# Antibody mutations against an Actinomycetes protein

The site on this unannotated protein from an Actinomycetes bacterium posed a mixed chemical problem. Its helices and loops placed basic and acidic side chains beside hydrophobic ones and exposed backbone, so an antibody Fv had to cover nonpolar surface without burying polar groups unpaired. All structures and binding effects described here came from computation rather than measurement.

Target sequence, possibly one domain of the protein: MAIIKSVLPIIQERIAKLSEVPQMVKFLFGETIEIDSESKAKISDDVSKDVLRKSLAALAPLTVWSHDSIDAALRTVLIDEMGLKPRIAFGAVRIAVTGSHISPPLFESMELLGKDRALTRIKNAI

Starting Fv, numbered sequentially along each chain: VH: DVQLQESGPGLVKPSQSLSLTCSVTGYSITSGGDWNWIRQFPGNKLEWMGYISHGGYTFYNPSLKNRVSITRDTSKNQFFLKLNSVTAEDTARYYCTRDNNAFDYWGQGTLVTVSA VL: DIVMTQSQKFMSTSVGDRVSITCKASQNVYKFLAWYQQKPGQSPKLLIYSANKRHTGVPDRFTGSGSGTDFTLTINNMKSEDLADYFCQQDLFVYLTFGAGTKLELK

Computed backbone of the complex, before any changes:
């Protein structure tokens, strides 16, 4: 219940009615995630695998787990260094962490999820 | 269906700023996609200028650095191009486009001539 | 910047022909390549995305192929309405780039 209250402000513009909230935030409950088949196909390519490996390496040393520090670390490695389009880079991370290509705002979602679960899910999608 | 329409002055004097508006109907610019400006020179060469994402983040072509800015007004469902310090080499047809896995919707384009 | 090279600036063709337009990227863009058609006086229109996926409403005589650095747009059974400029574009890297275009002309 506390997690649902924390996430409502960040998903309000993506939902049409309150009955959609449980499905939208289902990924926050549980240690592992099931990636839907459409999304699994989207991250099967070599670019997505590279994104996930580099994201894991960039996030693992973070001592502060906040949406701002996650954002900065991923932008540095995926956008500034790899030069990738943000939608390609963050799309792969979104699928790995939430199980779908459509989710609440990514960095806020990763903050709520917690470092250990976020990294485990990224590693498992490689 | 999604429609984009460019508007703005067709003639701009050298050293002044070019300002264009893209009006979007049939889709909210905050719901998805990246909202781009692309120009086409005489001789057909296409150049990507930059975009503003649905979340409001901007990225610009480095060849235009410090001259280009892209902003938006979400209440009017519009996004804007400003190009500073124009020269005759900026004469082109300017398009606004949506990038959603590719540039799937384009405006008609507006011709901008830079001439004294 | 990633350079997209369309080595054929012009191609002469006839109605009914099978036409192949090539595009080469200066580095690996995997399958992140799109093709656009532009008829005189019109805006570009998306034909192919992700190297080989047809955009909605595009006739199946248009086929995209290739990956990595070498890409081909093929038009089977060419029709008069297919006379246009064709542009490739890489969409992997944030600094997007286009090929210079290939114009199809009647013989």
């Amino acid at each position: 219940m506390a997690i649902i209250k924390s996430v409502l402000p960040i998903i309000q513009e993506r939902i049409a009615k309150l009955s959609e909230v449980p499905q939208m935030v289902k990924f926050l409950f549980g240690e592992t995630i099931e990636i839907d088949s459409e999304s699994k196909a989207k991250i099967s390519d070599d670019v997505s695998k590279d994104v996930l490996r580099k994201s894991l390496a960039a996030l693992a040393p973070l001592t502060v787990w906040s949406h701002d520090s996650i954002d900065a670390a991923l932008r540095t490695v995926l956008i500034d260094e790899m030069g990738l389009k943000p939608r390609i880079a963050f799309g792969a991370v979104r699928i790995a962490v939430t199980g779908s290509h459509i989710s609440p705002p990514l960095f806020e979602s990763m903050e709520l999820l917690g470092k250990d679960r976020a990294l485990t899910r990224i590693k498992n999608a490689i | 269906d999604v429609q984009l329409q460019e508007s703005g002055p067709g003639l701009v004097k050298p050293s002044q700023s070019l300002s264009l508006t893209c009006s979007v109907t049939g889709y909210s610019i905050t719901s998805g996609g990246d909202w781009n400006w692309i120009r086409q020179f005489p001789g057909n060469k296409l150049e990507w200028m930059g975009y503003i994402s649905h979340g409001g983040y901007t990225f610009y072509n480095p060849s235009l650095k410090n001259r280009v800015s892209i902003t938006r007004d979400t209440s009017k469902n519009q996004f804007f191009l400003k190009l500073n310090s124009v020269t005759a080499e900026d004469t082109a047809r300017y398009y606004c486009t949506r990038d959603n896995n590719a540039f799937d919707y384009w405006g008609q384009g507006t011709l901008v001539t830079v001439s004294a | 910047d990633i350079v997209m090279t369309q080595s054929q600036k012009f191609m002469s063709t006839s109605v009914g022909d099978r036409v192949s337009i090539t595009c080469k990227a200066s580095q690996n863009v995997y399958k992140f390549l799109a093709w656009y058609q532009q008829k005189p006086g019109q805006s570009p229109k998306l034909l192919i995305y992700s190297a080989n996926k047809r955009h909605t409403g595009v006739p199946d005589r248009f086929t995209g192929s290739g990956s990595g650095t070498d890409f081909t747009l093929t038009i089977n059974n060419m029709k008069s309405e297919d006379l246009a400029d064709y542009f490739c574009q890489q969409d992997l890297f944030v600094y997007l780039t286009f090929g210079a275009g290939t114009k199809l002309e009647l013989k």

Initially, heavy-chain Asp34 and Asp99 formed salt bridges with target Arg87 and Lys85, respectively. The light chain covered target Val47 and Ile88 and ran along the Gly83 to Lys85 loop. Each round mutated the incumbent, the best design up to that point.

## Round 1: heavy-chain Asp34Leu

Heavy-chain Asp34Leu caused a large predicted loss. This CDR-H1 aspartate had paired with target Arg87, and the variant could not be placed reliably. Leucine is similar in size but uncharged, so the missing salt bridge was a likely cause.

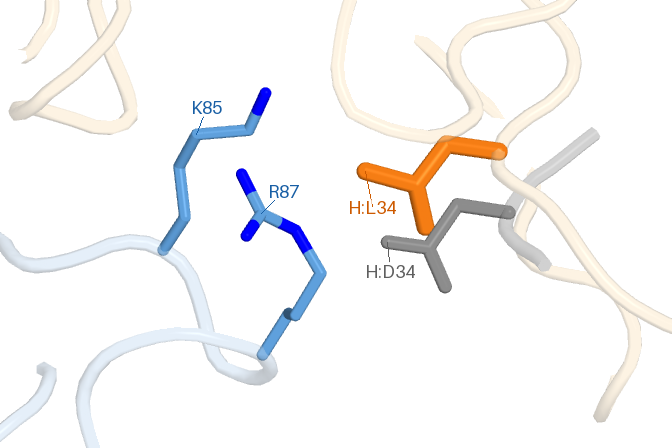
Heavy-chain Asp34Leu near target Lys85 and Arg87, with the old side chain gray, the new one orange and target residues blue. In every panel, a dashed line is a polar contact in that particular model; the text follows the consensus of the predictions, so the two can differ.

## Round 2: heavy-chain Phe59Arg

Predicted affinity fell sharply with heavy-chain Phe59Arg. The CDR-H2 ring had rested against target Ile79 and Pro86, a nonpolar patch that probably suited a flexible, charged side chain poorly. The arginine's own contacts remained uncertain.

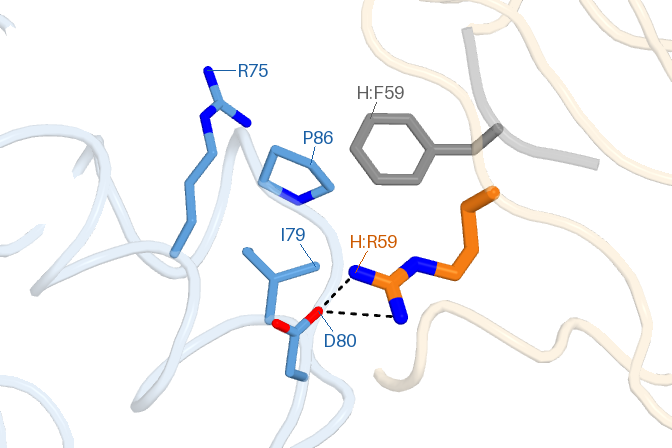
Heavy-chain Phe59Arg with target Arg75, Ile79, Asp80 and Pro86.

## Round 3: light-chain Tyr30Leu

Light-chain Tyr30Leu brought a steep predicted loss. The CDR-L1 tyrosine had lain against target Val47, and no dependable binding geometry emerged for the variant. Hydrophobicity alone apparently could not replace the tyrosine's ring and hydroxyl.

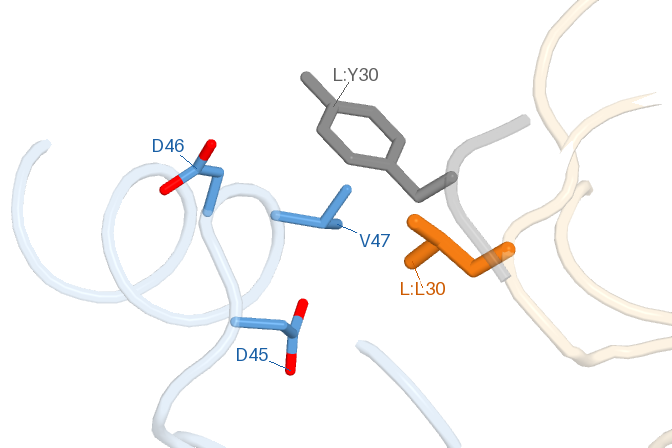
Light-chain Tyr30Leu with target Asp45, Asp46 and Val47.

## Round 4: heavy-chain Asp34Tyr

With heavy-chain Asp34Tyr, predicted affinity fell far below the incumbent's. The mutation removed the carboxylate facing target Arg87 and left the complex poorly defined. Tyrosine can hydrogen-bond but, like leucine, is neutral, again suggesting a need for charge.

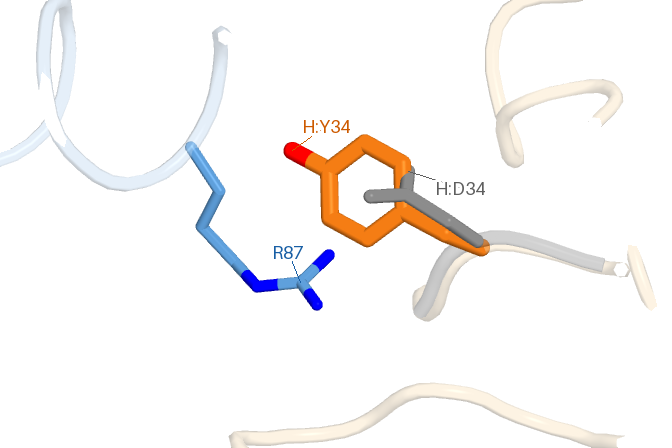
Heavy-chain Asp34Tyr, laid onto the earlier design's pose, with target Arg87.

## Round 5: heavy-chain Gly33Trp and light-chain Phe93Asn

Combining heavy-chain Gly33Trp with light-chain Phe93Asn gave a large predicted loss, leaving the starting design as the incumbent. The CDR-H1 glycine had only grazed target Arg87, while the CDR-L3 phenylalanine had covered target Gly83 and Leu84. The new contacts could not be assigned with confidence. Crowding by tryptophan, loss of the phenylalanine's packing, or both might have been responsible.

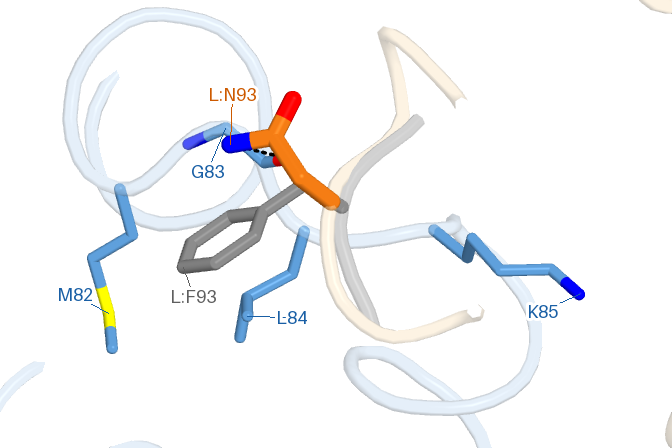
Light-chain Phe93Asn with target Met82, Gly83, Leu84 and Lys85.

## Round 6: heavy-chain Phe59Tyr and light-chain Phe32Leu

Heavy-chain Phe59Tyr and light-chain Phe32Leu together raised predicted affinity, and both were carried forward. Heavy-chain Tyr59 kept the contact with target Pro86, gave up Ile79 and hydrogen-bonded to Arg75. In CDR-L1, Leu32 touched target Val47 and Ile88, as phenylalanine had.

Elsewhere, light-chain Tyr30 gained a hydrogen bond to target Asp50, and light-chain Leu92 lost contact with target Val47. The added polar contacts plausibly helped, but neither mutation could be credited alone.

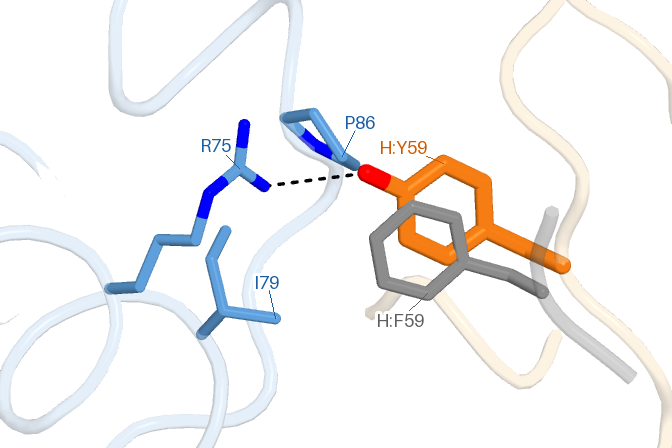
Heavy-chain Phe59Tyr with target Arg75, Ile79 and Pro86.

## Round 7: light-chain Leu32Phe and Leu96Phe

The light-chain pair Leu32Phe and Leu96Phe produced a predicted loss. The restored Phe32 touched target Ile88 but not Val47, while Phe96 in CDR-L3 stayed against target Lys85.

Packing appeared elsewhere, including heavy-chain Tyr51 on target Pro86. However, heavy-chain Asp99 lost a salt bridge to target Arg87, and light-chain Tyr30 lost its bond to target Asp50. Either larger ring might have shifted the interface at the expense of these polar contacts.

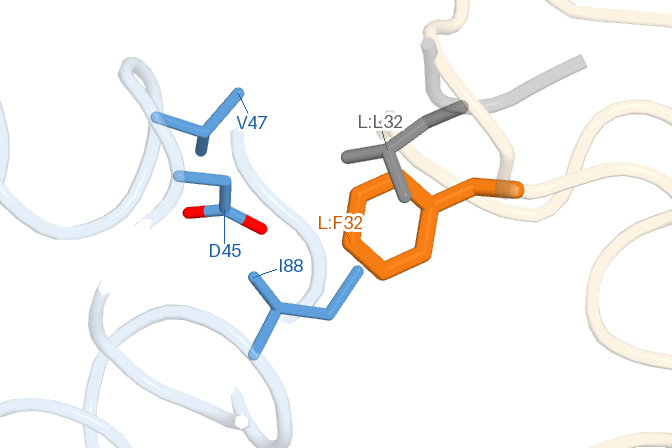
Light-chain Leu32Phe with target Asp45, Val47 and Ile88.

## Round 8: light-chain Tyr30Phe

Light-chain Tyr30Phe lowered predicted affinity. The ring still met target Asp46 and Val47, but both the packing and the hydrogen bond with Asp50 disappeared, and light-chain Leu32 lost target Val47. New packing elsewhere, such as heavy-chain Tyr57 on target Arg75, did not compensate. Since only the hydroxyl had been removed, its bond probably mattered.

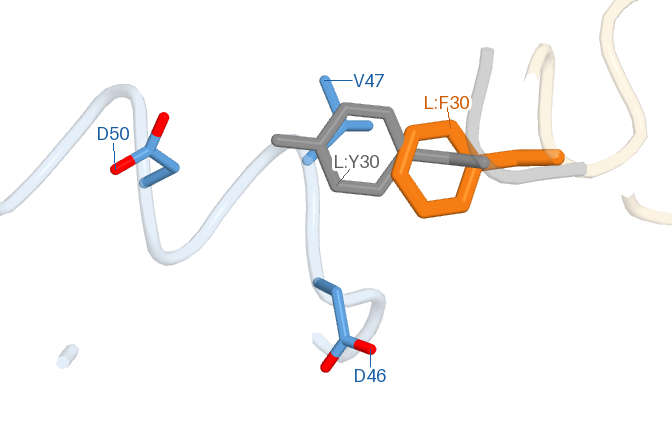
Light-chain Tyr30Phe with target Asp46, Val47 and Asp50.

## Round 9: heavy-chain Asn101Asp

Heavy-chain Asn101Asp yielded a predicted gain and joined the incumbent. The CDR-H3 asparagine had only brushed target Arg87, and aspartate made similarly marginal contact with target Lys42 and Arg87. Direct contacts did not explain the gain, though longer-range attraction to these basic residues might have contributed.

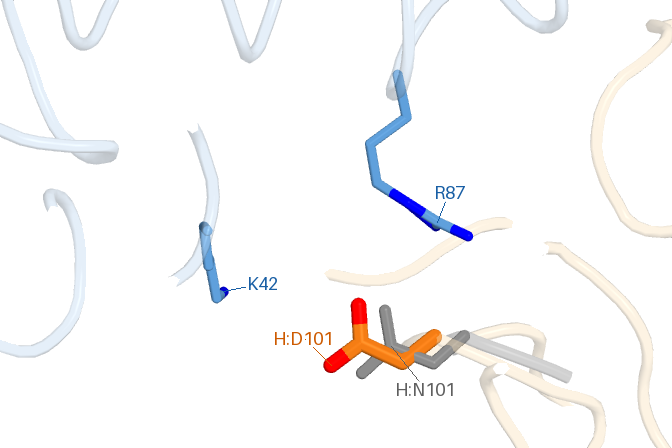
Heavy-chain Asn101Asp with target Lys42 and Arg87.

## Round 10: light-chain Leu32Ile

Predicted affinity rose with light-chain Leu32Ile, which was kept. Leucine had touched target Val47 and Ile88, whereas isoleucine touched only Val47. Light-chain Leu92 took up the contact with target Ile88, and light-chain Val94 lost its packing against target Pro86. Branching closer to the backbone may have let the neighbouring loops settle into a better fit.

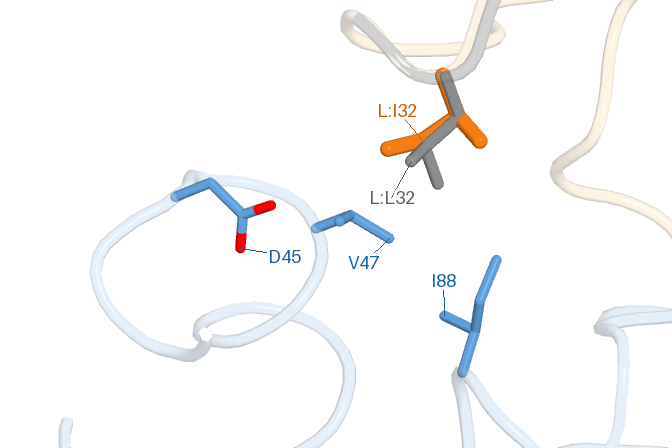
Light-chain Leu32Ile with target Asp45, Val47 and Ile88.

## Round 11: heavy-chain Asp34Leu and light-chain Val94Ser

When heavy-chain Asp34Leu was paired with light-chain Val94Ser, predicted affinity fell sharply. In CDR-L3, Ser94 retained the backbone hydrogen bond to target Gly83 and added a bond to the backbone of target Leu84. Heavy-chain Leu34 merely grazed target Lys85, and target Arg87 lost both its salt bridge at that position and its backbone hydrogen bond with heavy-chain Asp99. Earlier rounds cast suspicion on the leucine, but the serine's effect was not isolated.

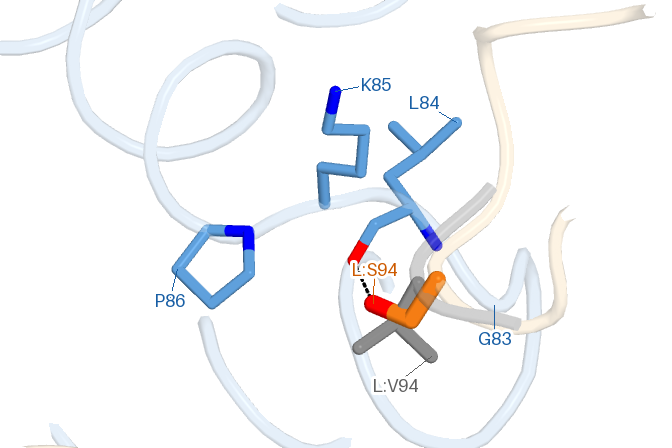
Light-chain Val94Ser with target Gly83, Leu84, Lys85 and Pro86.

## Round 12: light-chain Tyr30Ser

Light-chain Tyr30Ser resulted in a predicted loss. Serine hydrogen-bonded to target Asp45 but gave up the tyrosine's contacts with Asp46, Val47 and Asp50. Light-chain Ile32, Phe93 and Leu96 also lost packing, although light-chain Leu92 and heavy-chain Tyr57 gained some. Serine seemed too short to span this stretch of helix.

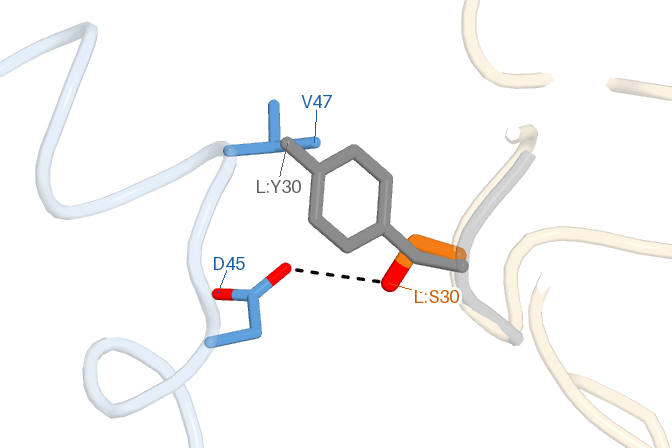
Light-chain Tyr30Ser with target Asp45 and Val47, the old binder laid onto the new pose.

## Round 13: light-chain Tyr30Asn

Predicted affinity also fell with light-chain Tyr30Asn. Asparagine touched and hydrogen-bonded to target Asp45 in place of the tyrosine's helix contacts. Light-chain Ile32 and Leu96 lost packing, while heavy-chain Tyr57 and Tyr59 gained contacts with target Arg75. As with serine, a bond to target Asp45 appeared a poor substitute for a ring that reached Asp50.

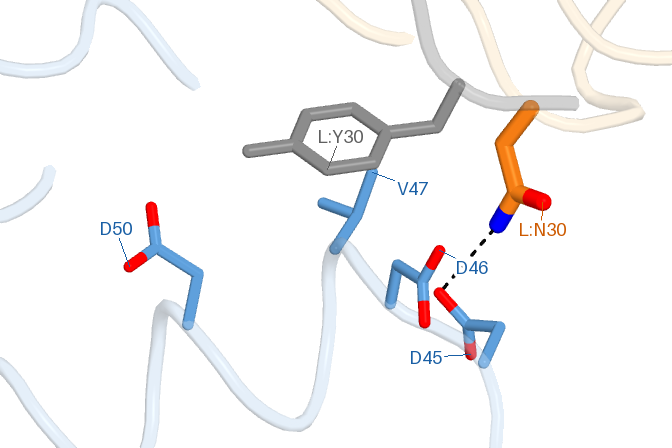
Light-chain Tyr30Asn with target Asp45, Asp46, Val47 and Asp50.

## Round 14: heavy-chain Asp34Leu

Applied alone to the incumbent, heavy-chain Asp34Leu caused a large predicted loss. The salt bridge to target Arg87 gave way to a glancing contact with Lys85, and heavy-chain Asp99 again lost its backbone hydrogen bond to target Arg87. This mutation was therefore enough to produce a fall like that of round 11.

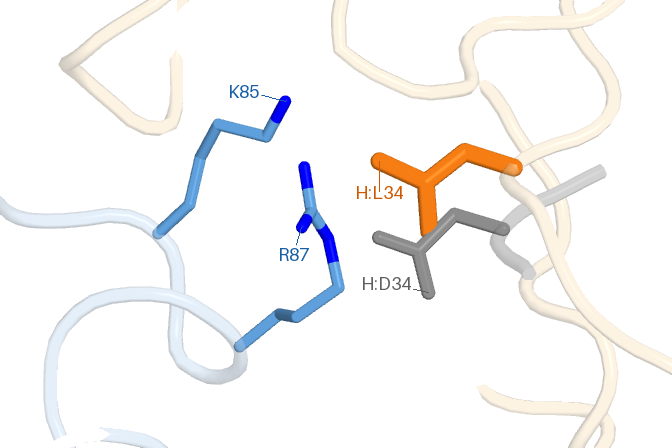
Heavy-chain Asp34Leu with target Lys85 and Arg87.

## Heavy-chain Phe59Tyr and Asn101Asp with light-chain Phe32Ile

The incumbent from round 10 was the best design overall, with a large predicted gain over the start and a confidently modelled interface.

Final Fv: VH: DVQLQESGPGLVKPSQSLSLTCSVTGYSITSGGDWNWIRQFPGNKLEWMGYISHGGYTYYNPSLKNRVSITRDTSKNQFFLKLNSVTAEDTARYYCTRDNDAFDYWGQGTLVTVSA VL: DIVMTQSQKFMSTSVGDRVSITCKASQNVYKILAWYQQKPGQSPKLLIYSANKRHTGVPDRFTGSGSGTDFTLTINNMKSEDLADYFCQQDLFVYLTFGAGTKLELK

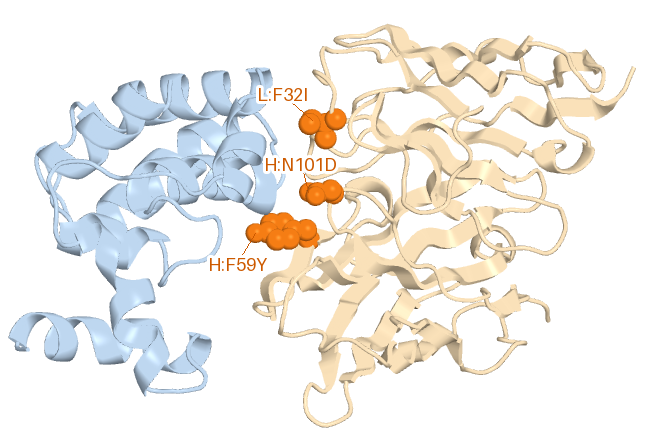
The final complex, with the target pale blue, the binder pale orange and side chains that differ from the start as orange spheres.

The predictions favored acidic side chains facing the target's basic patch. Heavy-chain Asp34 paired with target Arg87, light-chain Asp91 with target Lys85, and heavy-chain Asp99 with both, while heavy-chain Asp101 added charge at the edge. Light-chain Leu92 and Val94 held the adjoining target loop through backbone hydrogen bonds, supported by packing from light-chain Phe93 and Leu96.

Around that core, the models preferred tyrosine at light-chain position 30, for its ring and its bond to target Asp50, and isoleucine at light-chain position 32, against target Val47. An aromatic ring appeared to suit heavy-chain position 59, against target Pro86, although the tyrosine's bond to target Arg75 was absent from the final interface.

The predictions argued against neutral replacements for heavy-chain Asp34, arginine at heavy-chain position 59 and any shortening of light-chain Tyr30. Heavy-chain Gly33Trp with light-chain Phe93Asn, and light-chain Leu32Phe with Leu96Phe, were disfavored as pairs, with their separate effects unresolved.